# Nanobody mutations against a VRR-NUC domain-containing protein

The target is a VRR-NUC domain-containing protein from Bacteroidota.

Target sequence: MKSLEGKLQTECFKWFRYAYPKYKKLFYAIPNGGSRNKIEAKNLKLQGVVPGVSDTCLAVPRNGYHGLYIEFKYGKNDLSDDQEEFLDEVKKQGYATAVVWTFDEFEKVITEYLK

Starting nanobody, numbered sequentially along the chain: EVQLLESGGGLVQAGDSLRLSCAASGRTRSLQGAGWFRQAPGKEREFVAAISLIFGSTYYADSVKGRFTISRDNAKNTVYLQMNSLKPEDTAIYYCAASKISSLEELVGESAYLYWGQGTQVTVSS

Predicted complex (target, then binder):
């Protein structure tokens, strides 16, 4: 059963692909965890998985930004310390970042970014 | 968890300029919008200006357009209100506020804001 964050992310991707088909391959998910056992988690870390990396990236430069990272949240959930640190780091590197709790927030962020 | 501190208020004469600052501290990283509101004596608090902290886009109340400029310095977690050509009717307590919302149309309303500063007095004499 998908999480509520996962359902939100799925809806947002469906809309994005409909609204911006030419960027379909440039908006992608970053699966950065969810290991099923400790051995696999250690191997993923050795292979370069970083805690806190945002759920998605839009690899399209706009308005002086190199791209846009988006973190999805649901309900009262907020950023973890690792997620906050990652967002700070990519902001220093010239990326835009956003946190969205609803589809409407996602739509507004994407529409503004891609103007 | 987030504290907002306004500064820069004071007593000035009509036609003068002032710059207000709003410094944010604490867990500020999910803040995506900011605004300024003001409350004159005996009046309800009213919207002045808003900014998207993501994109830097801005929106102003009609009464201040062309005279006031909202801006940000993300490195300092600080938002500014540059107030030029001040008038006696600009006399008020000015409040900064911060939100997780970045949509300018929603940031006009007080309900969009989770955090509020204590206010700083601006008094404009003729």
């Amino acid at each position: 059963m998908k999480s509520l964050e996962g359902k939100l992310q799925t809806e947002c991707f469906k809309w994005f692909r409909y609204a911006y088909p030419k960027y379909k391959k440039l908006f992608y998910a970053i699966p950065n965890g969810g290991s099923r056992n400790k051995i696999e988690a250690k191997n993923l870390k050795l292979q370069g998985v970083v805690p806190g990396v945002s759920d998605t990236c839009l690899a399209v430069p706009r308005n002086g930004y190199h791209g846009l990272y988006i973190e999805f949240k649901y309900g009262k959930n907020d950023l973890s310390d690792d997620q906050e640190e990652f967002l700070d780091e990519v902001k220093k590197q010239g990326y835009a970042t956003a946190v969205v709790w609803t589809f409407d927030e996602f739509e507004k962020v994407i529409t503004e970014y891609l103007k | 968890e987030v504290q907002l501190l306004e500064s820069g208020g004071g007593l000035v004469q009509a036609g003068d300029s002032l710059r207000l600052s709003c410094a944010a501290s604490g867990r500020t990283r999910s803040l995506q919008g900011a605004g300024w509101f003001r409350q004159a004596p005996g009046k309800e608090r009213e919207f002045v200006a808003a900014i998207s902290l993501i994109f830097g886009s801005t929106y102003y109340a009609d009464s201040v357009k062309g005279r006031f400029t909202i801006s940000r310095d993300n490195a300092k977690n600080t938002v500014y209100l540059q107030m030029n050509s001040l008038k006696p009717e600009d006399t008020a307590i000015y409040y900064c506020a911060a939100s997780k919302i970045s949509s300018l149309e929603e940031l006009v309303g007080e309900s969009a804001y989770l955090y509020w500063g204590q206010g700083t007095q601006v008094t404009v004499s003729s």

All structures and outcomes here are computed predictions, not measurements.

## CDR1 and the acidic helix

The first variant pairs the binder mutations R27Y and S103E. R27 forms salt bridges with target D81 and E84, while S103 grazes target K108. It comes out far behind the starting design in the prediction, with no reliable binding pose. Losing a positive charge beside acidic residues is a plausible cause, though either mutation could be responsible.

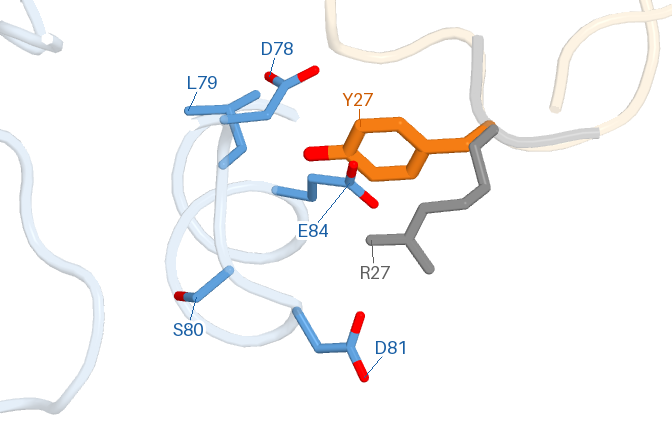
R27Y laid onto the earlier design's pose near target D81 and E84, with the old side chain gray, the new one orange and target residues blue. Throughout, dashed lines are the polar contacts of just the one model drawn; the discussion ignores those that don't recur across predictions.

Next come R29A and S103Y. R29 lies against target E84 and D88, making salt bridges to both, and S103 skims K108. The pair comes out far ahead and becomes the working design. A29 packs against target E84 and L87, its backbone hydrogen-bonds to E84 and K91, and Y103 rests on K108. Binder T28 also gains a backbone hydrogen bond to E84. A small residue may let CDR1 settle closer to the helix, but the credit cannot be divided.

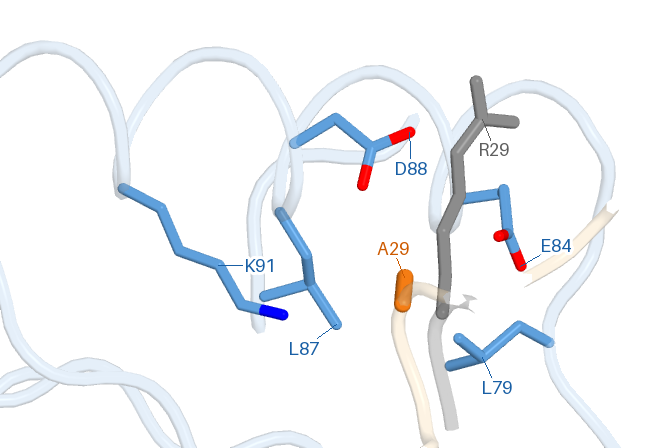
R29A with target E84, L87, D88 and K91.

R27T and S30T are tried together. Besides its salt bridges, R27 now packs on target E84 and hydrogen-bonds to the L79 backbone; S30 lightly touches target D78, L79, V99 and W101. The prediction puts this variant far behind, without a dependable pose. Threonine lacks arginine's reach and charge, which may explain part of the loss.

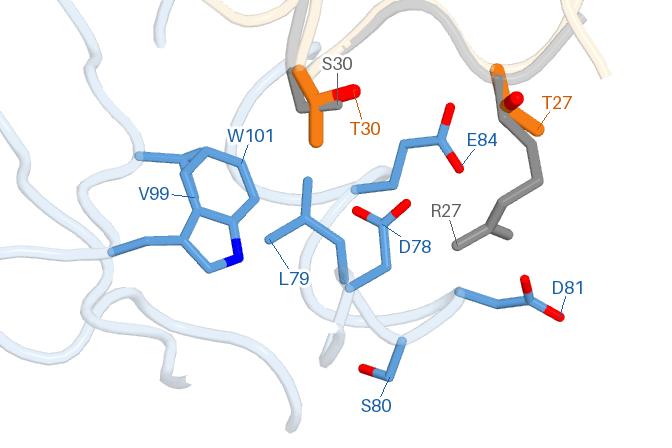
R27T and S30T with target L79, D81, E84 and W101.

S30T alone tests that lightly touching serine. It comes out behind, though by less than the pair, suggesting that R27T does harm of its own. T30 packs against target L79, V99 and W101, so added contact need not help. Its extra methyl group may crowd the loop.

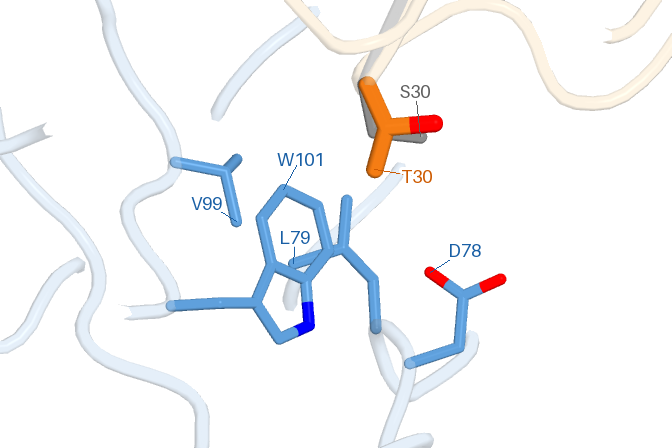
S30T with target L79, V99 and W101.

S30N replaces the same serine with an amide and also falls behind the working design. N30 hydrogen-bonds to target D78 and packs on L79. As with threonine, the new contacts look reasonable, so the problem may be size.

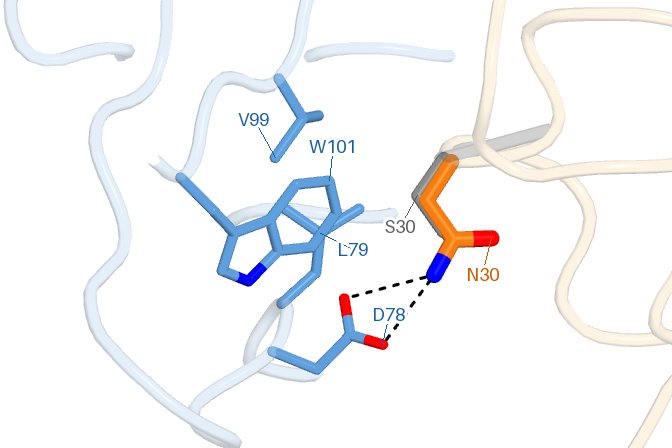
S30N with target D78 and L79.

## CDR2 and the neighboring surface

F55Y comes with S57I. Binder F55 sits against target V109, E112 and Y113, while S57 has no lasting contact. The variant lands far behind, and no convincing pose emerges. A hydroxyl may fit poorly in this partly hydrophobic site, although S57I could instead disturb the loop.

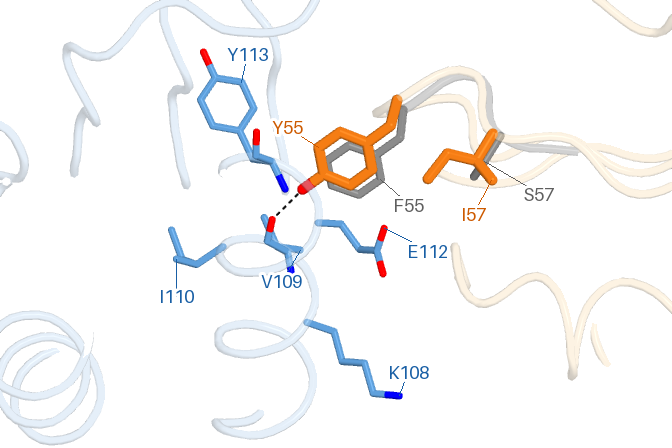
F55Y and S57I with target V109, E112 and Y113.

S30W and I54H change CDR1 and CDR2 together. S30 brushes the patch around target L79, while I54 packs on target A98 and hydrogen-bonds to Y65 through its backbone. This pair also comes out far behind, with its placement uncertain. Tryptophan may overfill position 30, and histidine may suit A98 less well than isoleucine does.

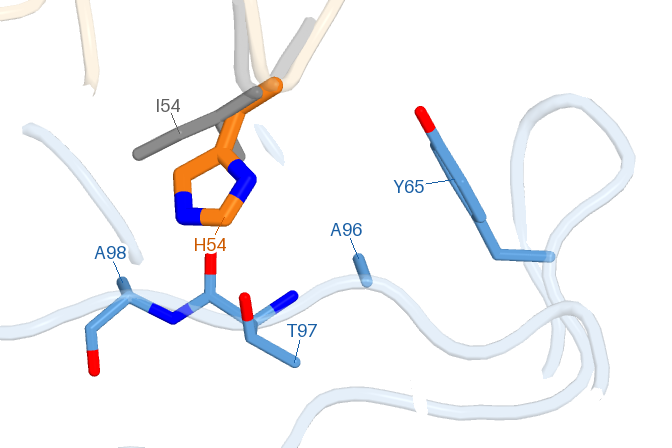
I54H laid onto the earlier design's pose near target Y65 and A98.

## CDR3 and CDR1 around the central strand

S102I mutates a CDR3 serine that only grazes target V109. It comes out ahead in the prediction and joins the working design. I102 packs against target E105 and K108, and binder Y103 gains a hydrogen bond to the target E105 backbone. The binder's own E105 loses its salt bridge to K108. Isoleucine probably earns its place by covering the hydrocarbon portions of these charged side chains.

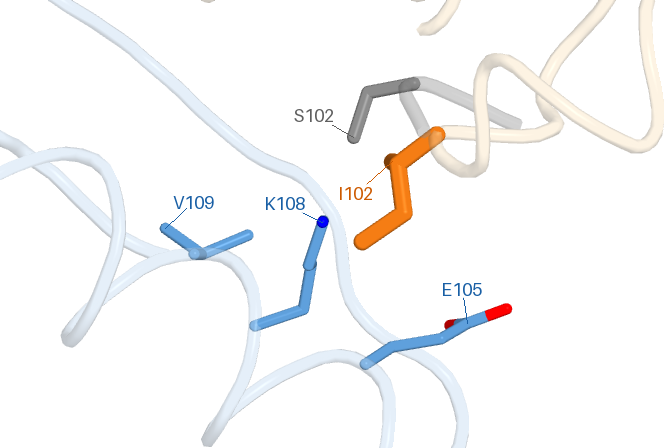
S102I with target E105, K108 and V109.

Q32T shortens a glutamine that packs on target V99 and hydrogen-bonds to its backbone. The variant ends up far behind. T32 makes no steady contact, and the binder also loses A29's bond to K91, I54's packing on A98 and Y103's bond to target E105. Glutamine's reach to the strand seems to steady the whole interface.

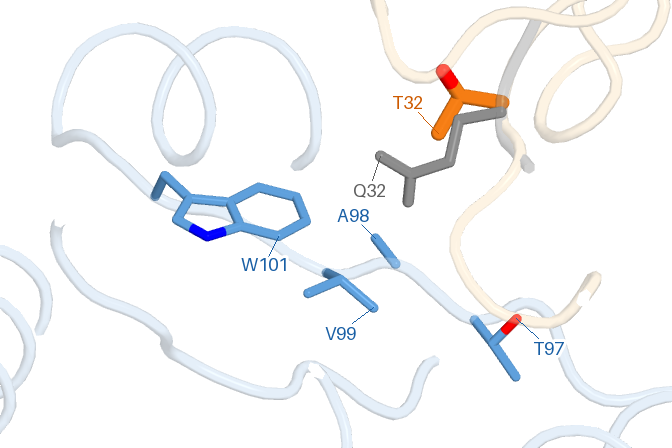
Q32T with target A98 and V99.

## The edge of CDR1

T28P is paired with L114D. The T28 backbone hydrogen-bonds to target E84, while L114 has no regular contact with the target. The prediction places the variant ahead, and both mutations are kept. P28 only skims target E84 and K91, and D114 stays off the interface. Framework N77 gains a hydrogen bond to target D88, while R27 loses its E84 salt bridge. Proline may stiffen CDR1 usefully, but the contacts do not settle which mutation helps.

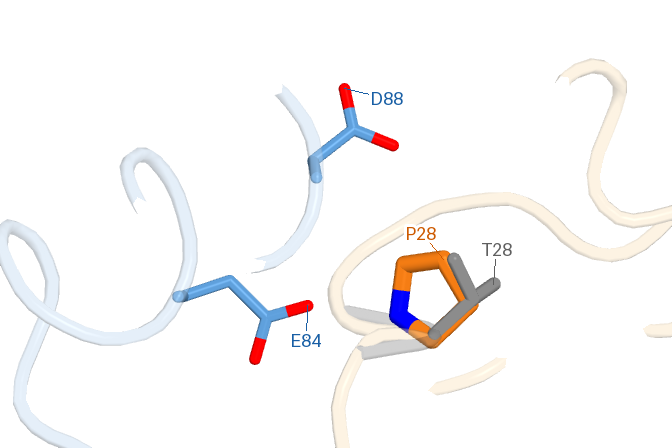
T28P with target E84 and D88.

## CDR3 and CDR2 along the C-terminal helix

Y103S restores the original serine, removing a tyrosine that packs on target E105 and K108 and hydrogen-bonds to the E105 backbone. It comes out about level, and the working design keeps Y103. S103 still packs on K108, binder I102 reaches V109, F55 regains Y113, and binder E105 recovers its K108 salt bridge. The ring appears dispensable here, perhaps because its neighbors compensate.

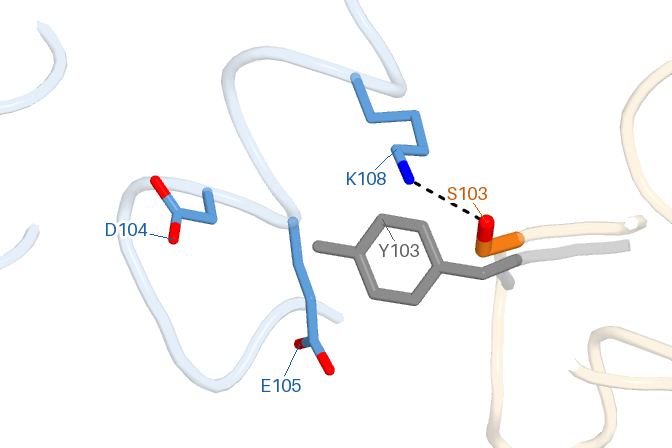
Y103S with target E105 and K108.

I102S and Y103S together revert both residues that lie against target E105 and K108. This variant trails far behind. S102 has no stable contact, and S103 merely brushes K108. Since Y103S alone is neutral, the loss points to I102, at least when the tyrosine is absent.

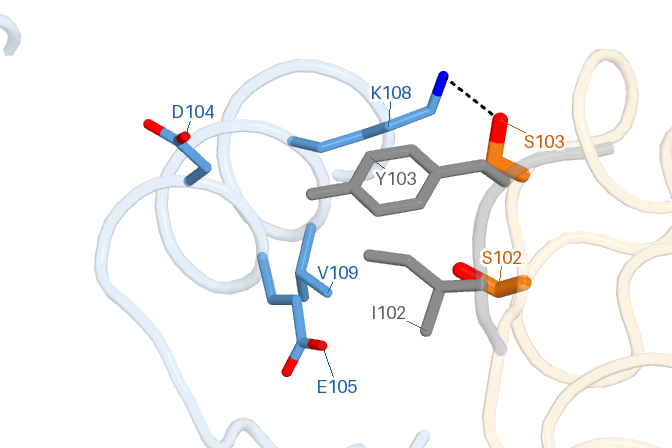
Y103S and I102S with target E105, K108 and V109.

F55Y returns, now with Y103H. In the working design, F55 packs on target V109 and E112, and Y103 on E105 and K108. The pair comes out behind. Y55 keeps only E112, H103 keeps only K108, and binder I54 loses its backbone bond to Y65. Given that position 103 tolerates serine, F55Y is the likelier cause, though it is not isolated.

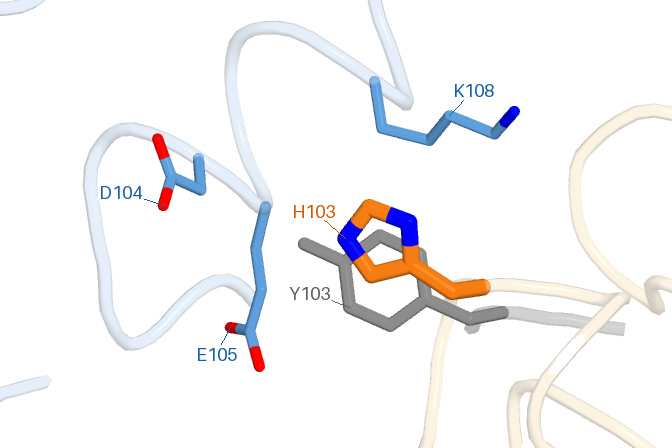
Y103H with target E105 and K108.

F55L and Y103V replace those same rings, one on target V109 and E112 and the other on E105 and K108, with aliphatic side chains. The prediction leaves this variant far behind. L55 packs on E112 and Y113 but misses V109, V103 has no lasting contact, and I102 shifts from K108 toward V109. Leucine may not replace a flat ring well, or branched valine may distort CDR3.

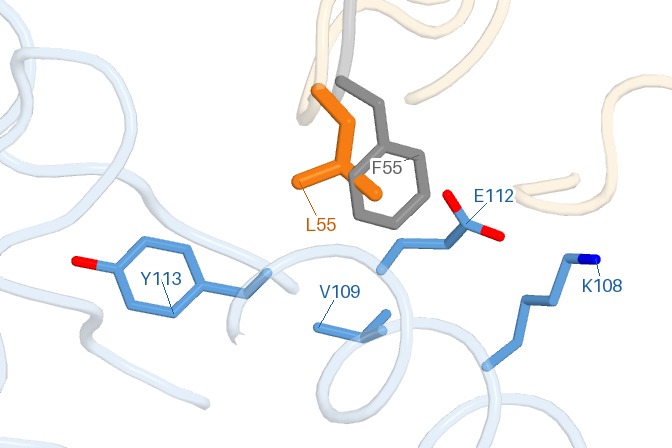
F55L with target V109, E112 and Y113.

L53M and Y103N alter a leucine that grazes target Y65 and the tyrosine on target E105 and K108. The result is roughly a tie, so neither is carried forward. M53 still only skims Y65, and N103 lightly touches K108. Both positions seem tolerant of these changes. I102 again trades K108 for V109, so that shift need not be harmful.

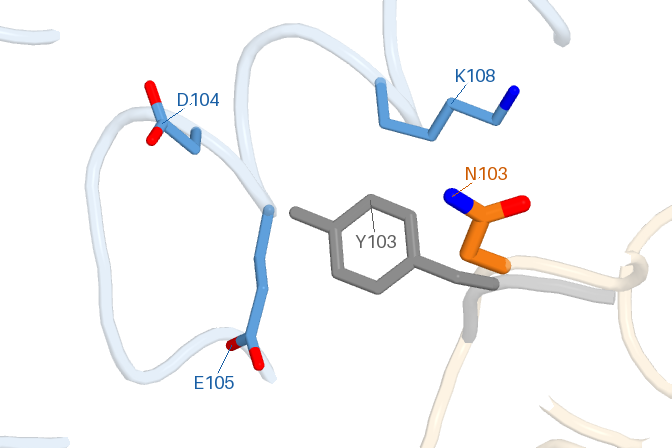
Y103N with target E105 and K108.

## The patch around target L79 and W101

S30T is combined with Y103L. S30 now packs on target L79, while Y103 lies on target E105 and K108. The combination comes out far behind. T30 adds contact with W101 and L103 packs on K108, but binder A29 loses its backbone bond to K91. This fits the earlier suggestion of crowding at position 30, and leucine may add to the cost.

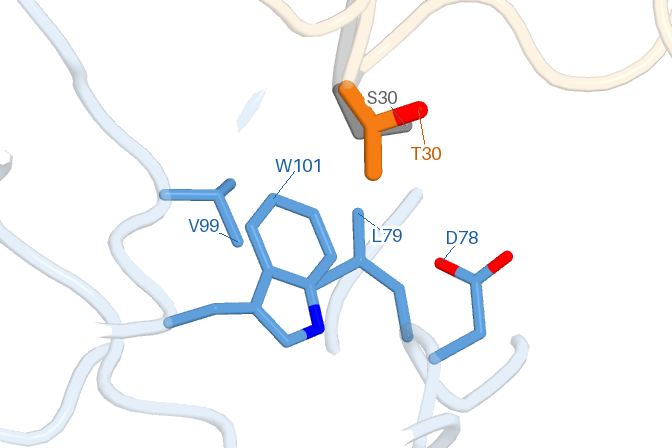
S30T with target L79 and W101.

K100L replaces a CDR3 lysine that forms a salt bridge with target D78 and packs on W101. In the prediction it falls far behind. L100 makes only glancing contact with W101. Lysine probably fits because its long hydrocarbon stem lies on the ring while its charged tip reaches the aspartate.

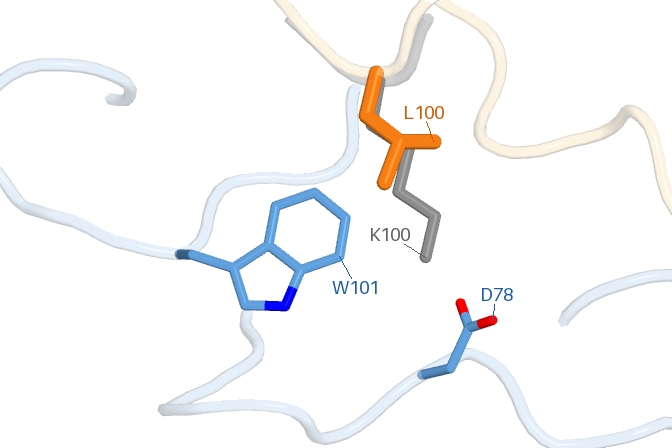
K100L with target D78 and W101.

## What this target wants from a binder

The best design carries T28P, R29A, S102I, S103Y and L114D. It comes out far ahead of the start, with a confidently predicted interface.

Final sequence: EVQLLESGGGLVQAGDSLRLSCAASGRPASLQGAGWFRQAPGKEREFVAAISLIFGSTYYADSVKGRFTISRDNAKNTVYLQMNSLKPEDTAIYYCAASKIIYLEELVGESAYDYWGQGTQVTVSS

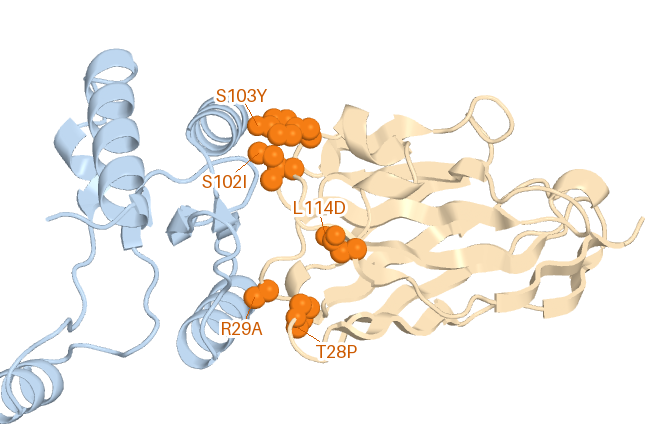
The final complex, with the target pale blue, the binder pale orange and side chains that differ from the start as orange spheres.

The predictions favor long side chains at the binder's polar anchors: R27 for target D81 and the L79 backbone, K100 for D78 and W101, and Q32 for the V99 backbone. They favor hydrophobic packing from I102 on target E105 and K108. F55 on V109 and E112, and I54 on A98, also look worth keeping, although each is only mutated alongside another residue.

Small residues appear to suit the middle of CDR1, with A29 against the acidic helix and S30 beside target L79. P28 and D114 are supported only as a pair. With I102 present, position 103 accepts tyrosine, serine and apparently asparagine.

For stronger predicted binding, avoid enlarging S30, shortening Q32, removing the charge at 27 or 100, or returning both 102 and 103 to serine.